The target is a Sel1 repeat family protein from Jiella, or possibly one domain of it: MDIQGFLASVENGGAYVEADLLVDLGMRAALGRDGGVDLVSAHMYFNLADRKGAAGAAVYRQDVAQQMTRAEIVQALKAARHWLSLH

The starting binder is a helical miniprotein of 93 residues: MDERERRLEELREIVDRSGGKVDRSTELELKAEVFPLEIRLRRLEKRGDGEADEEEIARLRARIRAVFELERRVYRARGDEEGVRELERLIAN

Structure prediction before any mutation:
Amino acid sequence: MDIQGFLASVENGGAYVEADLLVDLGMRAALGRDGGVDLVSAHMYFNLADRKGAAGAAVYRQDVAQQMTRAEIVQALKAARHWLSLH
Amino acid sequence: MDERERRLEELREIVDRSGGKVDRSTELELKAEVFPLEIRLRRLEKRGDGEADEEEIARLRARIRAVFELERRVYRARGDEEGVRELERLIAN
């Protein structure tokens, strides 16, 4: 990351940087990189990332949803709504 | 050559030219190349449908490894030793 990109992320790009971090968190959760696989969290992270404009996040959310039960998807959607209510 | 293979070759060239010192956009593209392949690989491994699945599994593993090796070079160039160790574990299976 060049100096201009760093400065933008610090000063004005917090929401953009957050979206990229949410995608990374979603991928790590879906793949169990930090412990066990957690598809509910992955779906939530990809949902939030998609709402913030991260390219590909909607596709990743759909990919993990194909492996989830309806109850798990409802749980993930509620978690995303709760997150948005706090911010 | 299909579009995925062409893009992987382009990413390899970018990593080569930069010595692994790529921008954030390139780093994210490397992750984007792996994620859907890992998801597909897990589905096929759970299903276990014989010889045809084994060939596709082998192809997926080879492609995932190729991208992991590029990511490792990026982490190494950045001095991110934890990232390097993680990728080495993933490459070793």

The site on the target is mostly helical. A largely nonpolar patch, made up of Met27, Ala30, Leu31, Phe46 and Tyr60, lies among charged residues that include Asp20, Asp24, Arg28 and Arg33. The binder meets this surface with its second and fourth helices. All structures and binding effects described here are computed, and none has been measured. Each design is compared with the reference, the highest-ranking design up to that point, which at first is the starting binder.

With E86K, the design ranks far lower than the reference. Glu86, in the binder's fourth helix, forms a salt bridge with target Arg28. Lysine reverses the charge, and the variant has no reliably predicted binding mode. The likely cause is that an attraction gives way to a repulsion between two positive side chains.

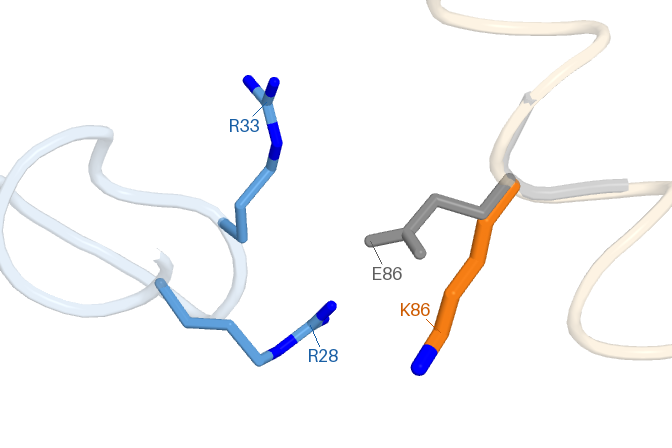
E86K is overlaid on the reference pose near target Arg28 and Arg33, with the old side chain in gray, the new one in orange and target residues in blue. These views use one predicted model apiece and draw its polar contacts as dashes; some don't hold up in repeat predictions, and the text doesn't count them.

L28N, in the second helix, also ranks far lower. Binder Leu28 rests against target Asp20, but with asparagine the complex cannot be modelled with confidence. The two side chains are similar in size, so the nonpolar surface of leucine, or its greater preference for a helix, may be what matters, even beside a charged partner.

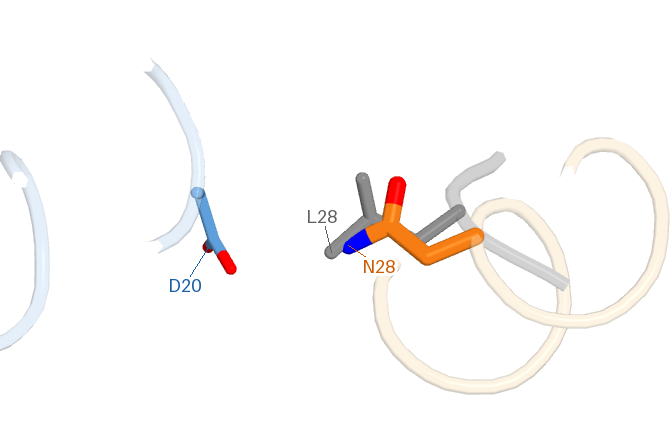
The L28N substitution is shown with target Asp20.

The F35I design falls far below the reference. Binder Phe35 sits in the middle of the nonpolar patch, touching target Met27, Ala30, Leu31, Phe46 and Tyr60. With isoleucine, no dependable pose emerges. Hydrophobicity alone is evidently insufficient: a shorter, β-branched side chain probably cannot cover the surface that the flat ring spans.

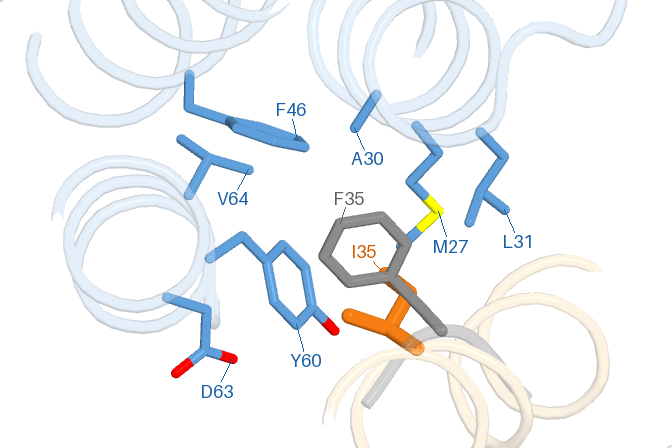
F35I is overlaid on the reference pose among target Met27, Ala30, Leu31, Phe46, Tyr60, Asp63 and Val64.

Substituting E86F gives a far lower ranking. Phenylalanine cannot keep the salt bridge to target Arg28, and the placement of the binder becomes uncertain. Aromatic rings can stack against arginine, but nothing suggests that this compensates here. Since the new side chain is neutral, repulsion need not be the whole explanation for the lysine result.

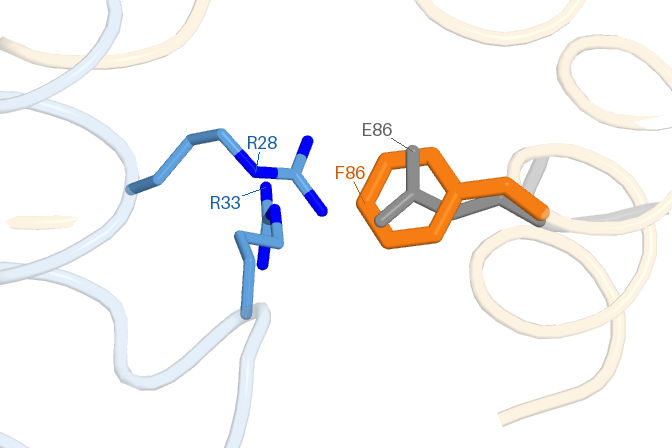
E86F is overlaid on the reference pose beside target Arg28 and Arg33.

R24E ranks far lower as well. Binder Arg24, in the second helix, only grazes target Asp20, yet glutamate in its place leaves the binding mode unresolved. So slight a contact hardly explains the drop. Charges act at a distance, however, and a new carboxylate may be unwelcome near this acidic part of the target.

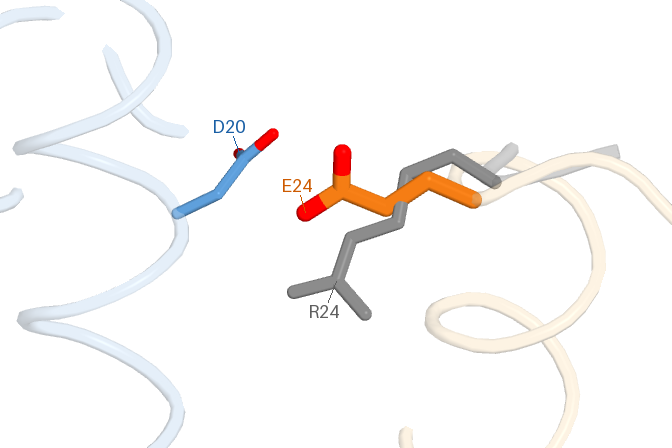
R24E is overlaid on the reference pose next to target Asp20.

The P36L design ranks higher. Pro36, in the binder's second helix, has no persistent contact with the target, whereas leucine lies against target Tyr60. Nearby, binder Phe35 extends its contacts to target Val64, and binder Arg42 gains a hydrogen bond to the backbone of target Ala30 and is no longer close to the like charge of target Arg33. The salt bridge from binder Lys31 to target Asp24 is lost. Leucine adds nonpolar contact and restores the backbone NH that proline lacks, so better packing and a more regular helix may both contribute. P36L is carried forward in the new reference.

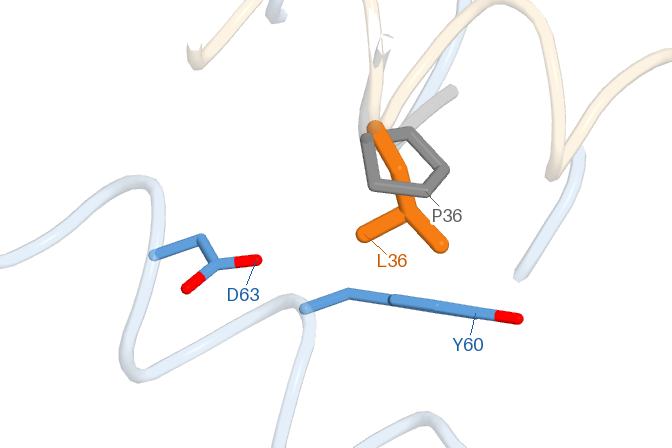
The P36L substitution is shown with target Tyr60 and Asp63.

Adding I39M moves the design higher than that reference. Ile39, about one helical turn beyond Phe35, only brushes target Asp63 and Val64. Methionine makes firmer contact, with target Ala30 and Asp63, presumably because its longer, unbranched chain can follow the surface. Farther away, binder Arg24 now lies along target Gly14 and Tyr16 and forms a hydrogen bond to the Gly14 backbone, while binder Lys31 loses a packing contact with target Asp24. The reference now carries P36L/I39M.

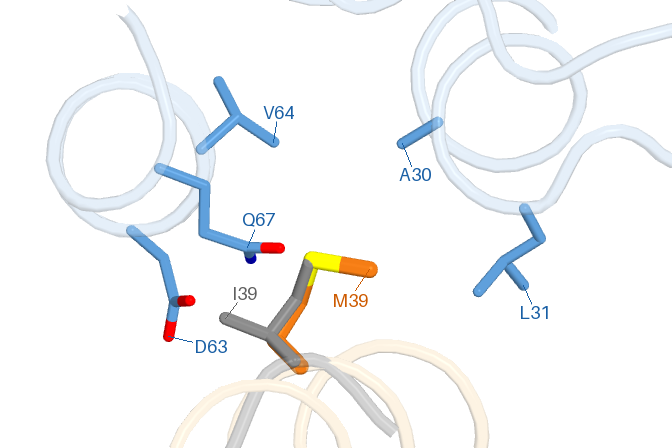
The I39M substitution is shown with target Ala30, Leu31, Asp63, Val64 and Gln67.

V34A leaves the ranking essentially unchanged. Binder Val34 makes only glancing contact with target Leu31 and Arg33, and alanine makes none that lasts. Among the shifts elsewhere, binder Arg24 exchanges its contacts with target Gly14 for a salt bridge to target Asp20. Although it is next to Phe35 in sequence, position 34 seems to contribute little, and the reference keeps its valine.

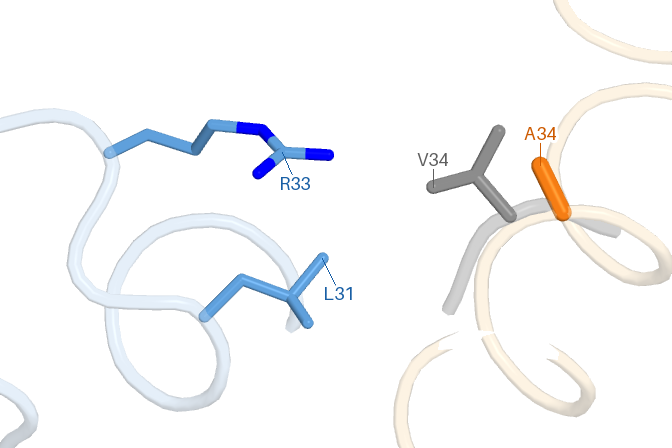
The V34A substitution is shown with target Leu31 and Arg33.

With E38V, the design ranks far lower. Binder Glu38 has a double role in the second helix, lying against target Leu31 and forming a salt bridge with target Arg33. Valine retains the Leu31 contact but cannot pair with the arginine. Binder Tyr75 picks up a hydrogen bond to target Arg33, apparently a poor replacement, and binder Glu86 comes close to the like charge of target Asp34. The lost ion pair is the most direct explanation, although valine is also less suited to a helix.

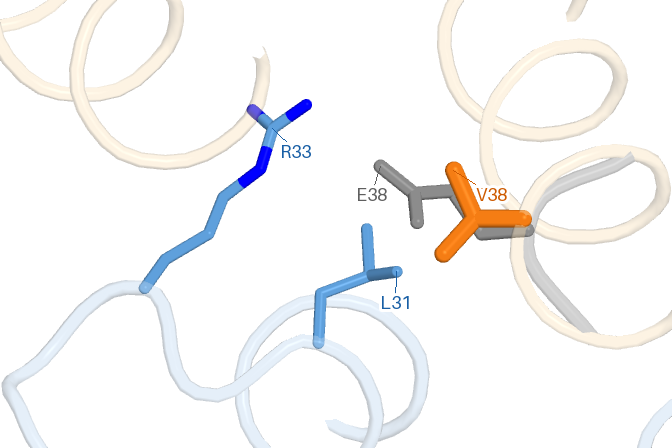
The E38V substitution is shown with target Leu31 and Arg33.

A32W places the design far below the reference. Binder Ala32 lightly touches target Met27 and Tyr60, and with tryptophan the prediction no longer settles on a credible complex. A light contact does not necessarily signal a cavity waiting to be filled. The small methyl group probably lets the second helix approach closely, whereas an indole ring would hold it away.

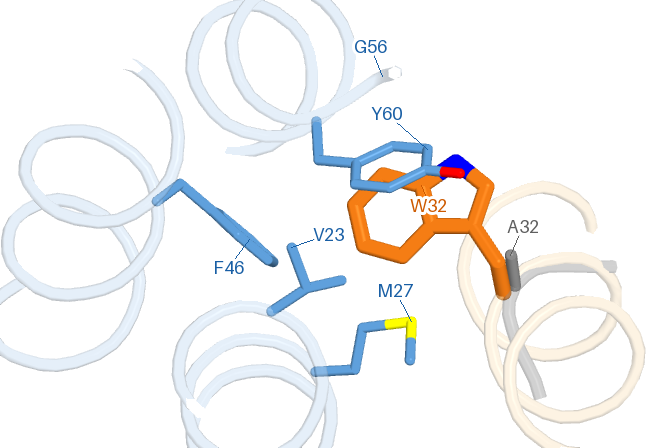
A32W is overlaid on the reference pose among target Val23, Met27, Phe46, Gly56 and Tyr60.

The ranking is far lower for E86P. The salt bridge to target Arg28 disappears, and proline has no lasting contact of its own. Binder Met39 and Arg43 gain contacts with target Val64 and Gln67, respectively, while binder Arg24 leaves target Gly14 and Tyr16. Besides removing the charge, proline may distort the fourth helix, and this design cannot separate the two effects.

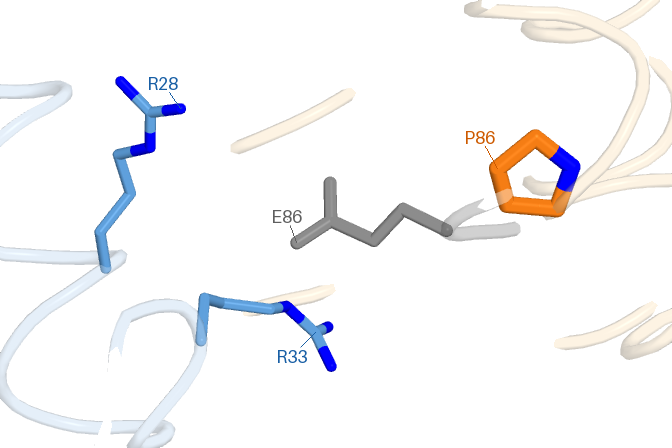
The E86P substitution is shown with target Arg28 and Arg33.

R24A ranks about level with the reference. Alanine gives up the hydrogen bond to the backbone of target Gly14, along with the packing against Gly14 and Tyr16, and forms nothing steady in return. These loop contacts therefore appear to add little to predicted binding, however specific they look in a model. The substitution is not carried forward.

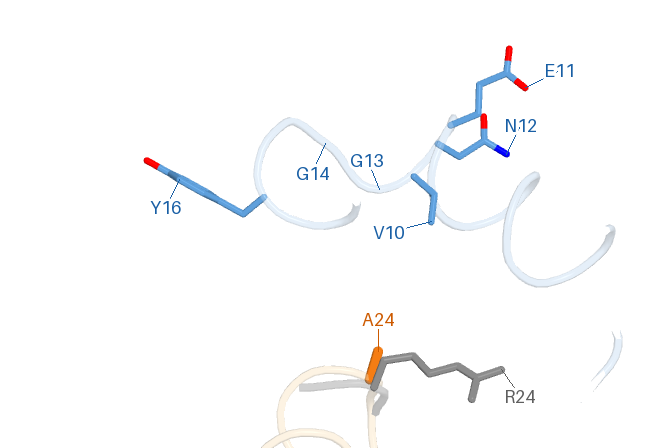
The R24A substitution is shown with target Val10, Glu11, Asn12, Gly13, Gly14 and Tyr16.

The E38M design ranks far lower. Like valine, methionine keeps the contact with target Leu31 and forfeits the salt bridge to target Arg33. Binder Arg43 gains a contact with target Gln67, and binder Arg24 loses its hold on the target loop. Methionine is unbranched and comfortable in a helix, so the shared outcome points to the missing carboxylate more than to the shape of its replacement.

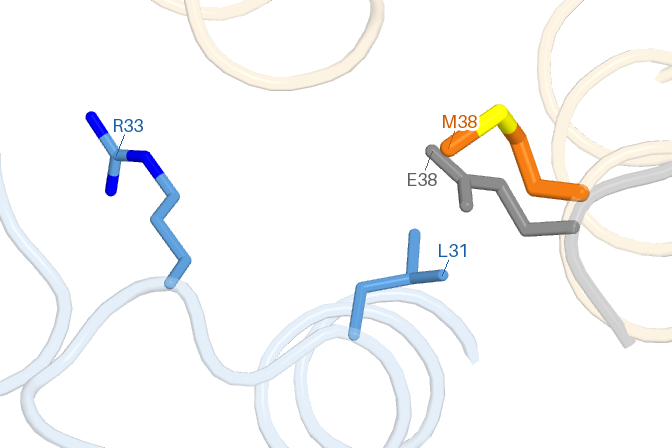
The E38M substitution is shown with target Leu31 and Arg33.

E86Q ranks lower, though by less than the other substitutions at this position. Glutamine has nearly the shape of glutamate and can form hydrogen bonds, yet it keeps no steady contact with target Arg28 or any other target residue. Binder Arg24 meanwhile moves from target Gly14 and Tyr16 to a salt bridge with Asp20. This conservative change is the clearest evidence that the negative charge at position 86 itself supports predicted binding.

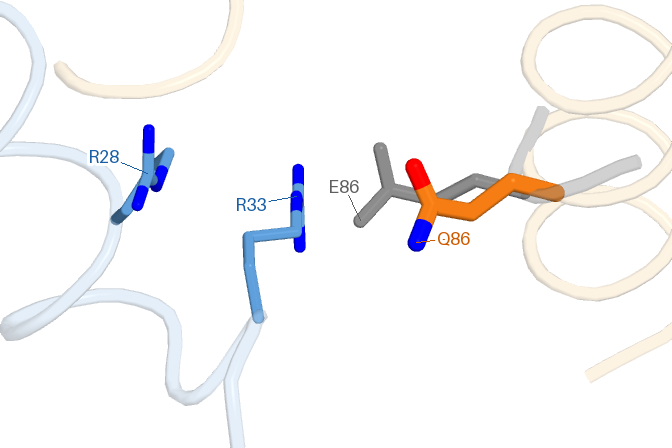
The E86Q substitution is shown with target Arg28 and Arg33.

R24Q makes no appreciable difference to the ranking. In place of the arginine's hydrogen bond to target Gly14, glutamine bonds to the backbone of target Ala15 and Tyr16 and rests against Ala15. Binder Leu28 loses a contact with target Tyr16, and binder Lys31 is no longer near the like charge of target Arg28. As with alanine, the details of the loop contact seem unimportant, and the reference stays as it is.

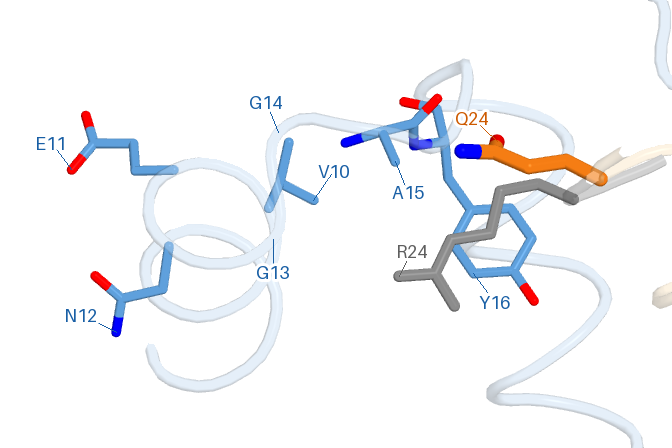
The R24Q substitution is shown with target Val10, Glu11, Asn12, Gly13, Gly14, Ala15 and Tyr16.

Made this time in the P36L/I39M background, R24E ranks lower than the reference. Glutamate loses the contacts with target Gly14 and Tyr16 and finds no stable partner, and binder Leu28 again parts from Tyr16. Alanine gives up the same loop contacts without penalty, so their loss is an unlikely cause. Repulsion from the target's acidic residues, such as Glu11, Glu18 and Asp20, would fit all the variants at this position. The penalty is milder than in the starting binder, perhaps because the improved center of the interface tolerates it better.

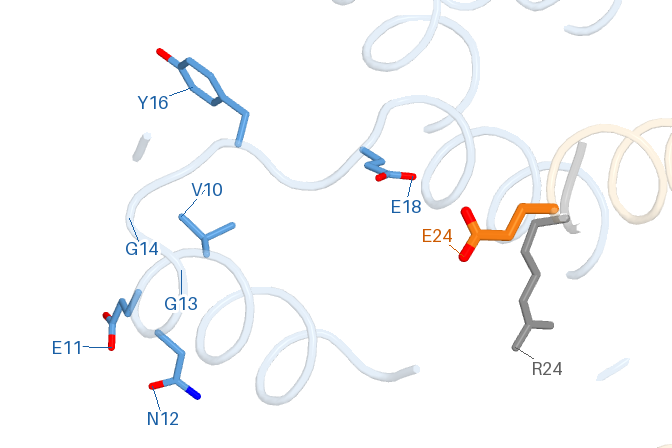
The R24E substitution is shown with target Val10, Glu11, Asn12, Gly13, Gly14, Tyr16 and Glu18.

The best design overall is P36L/I39M, which ranks far higher than the starting binder and has a confidently predicted interface. Its sequence is: MDERERRLEELREIVDRSGGKVDRSTELELKAEVFLLEMRLRRLEKRGDGEADEEEIARLRARIRAVFELERRVYRARGDEEGVRELERLIAN

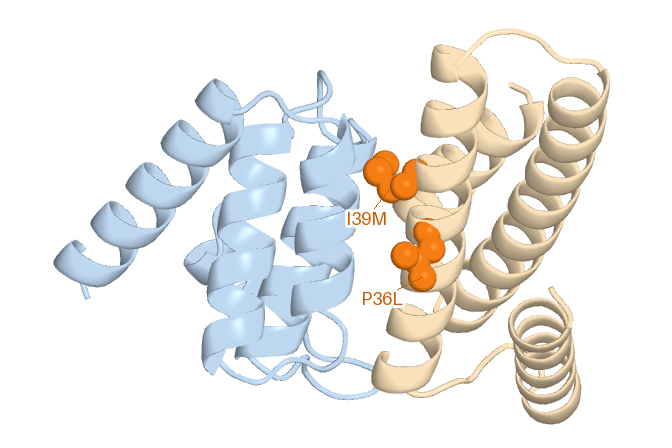
The final complex is shown with the target in pale blue, the binder in pale orange and the side chains introduced by P36L/I39M as orange spheres.

For this target, the predictions favor a helix that covers the nonpolar patch, supported by acidic residues that meet the neighboring arginines. Binder Phe35 is the center, its aromatic ring contacting target Met27, Ala30, Leu31, Phe46, Tyr60 and Val64. Around it, the preferred side chains are leucine at 36 against target Tyr60, a flexible methionine at 39 against target Ala30 and Asp63, leucine at 28 beside target Tyr16, Asp20 and Asp24, and a small residue at 32. Glutamates are favored at binder positions 38 and 86, paired with target Arg33 and Arg28, respectively. The final model also has salt bridges from binder Lys31 to target Asp24 and from binder Arg43 to target Asp63, a hydrogen bond from binder Arg42 to the backbone of target Ala30, and binder Leu90 against target Arg33, but no substitution tests these.

Position 34 accepts valine or alanine, and position 24 accepts arginine, alanine or glutamine. The predictions argue against a negative charge at 24, asparagine at 28, a bulky ring at 32, isoleucine in place of the ring at 35, proline at 36, and the loss of either carboxylate at 38 or 86.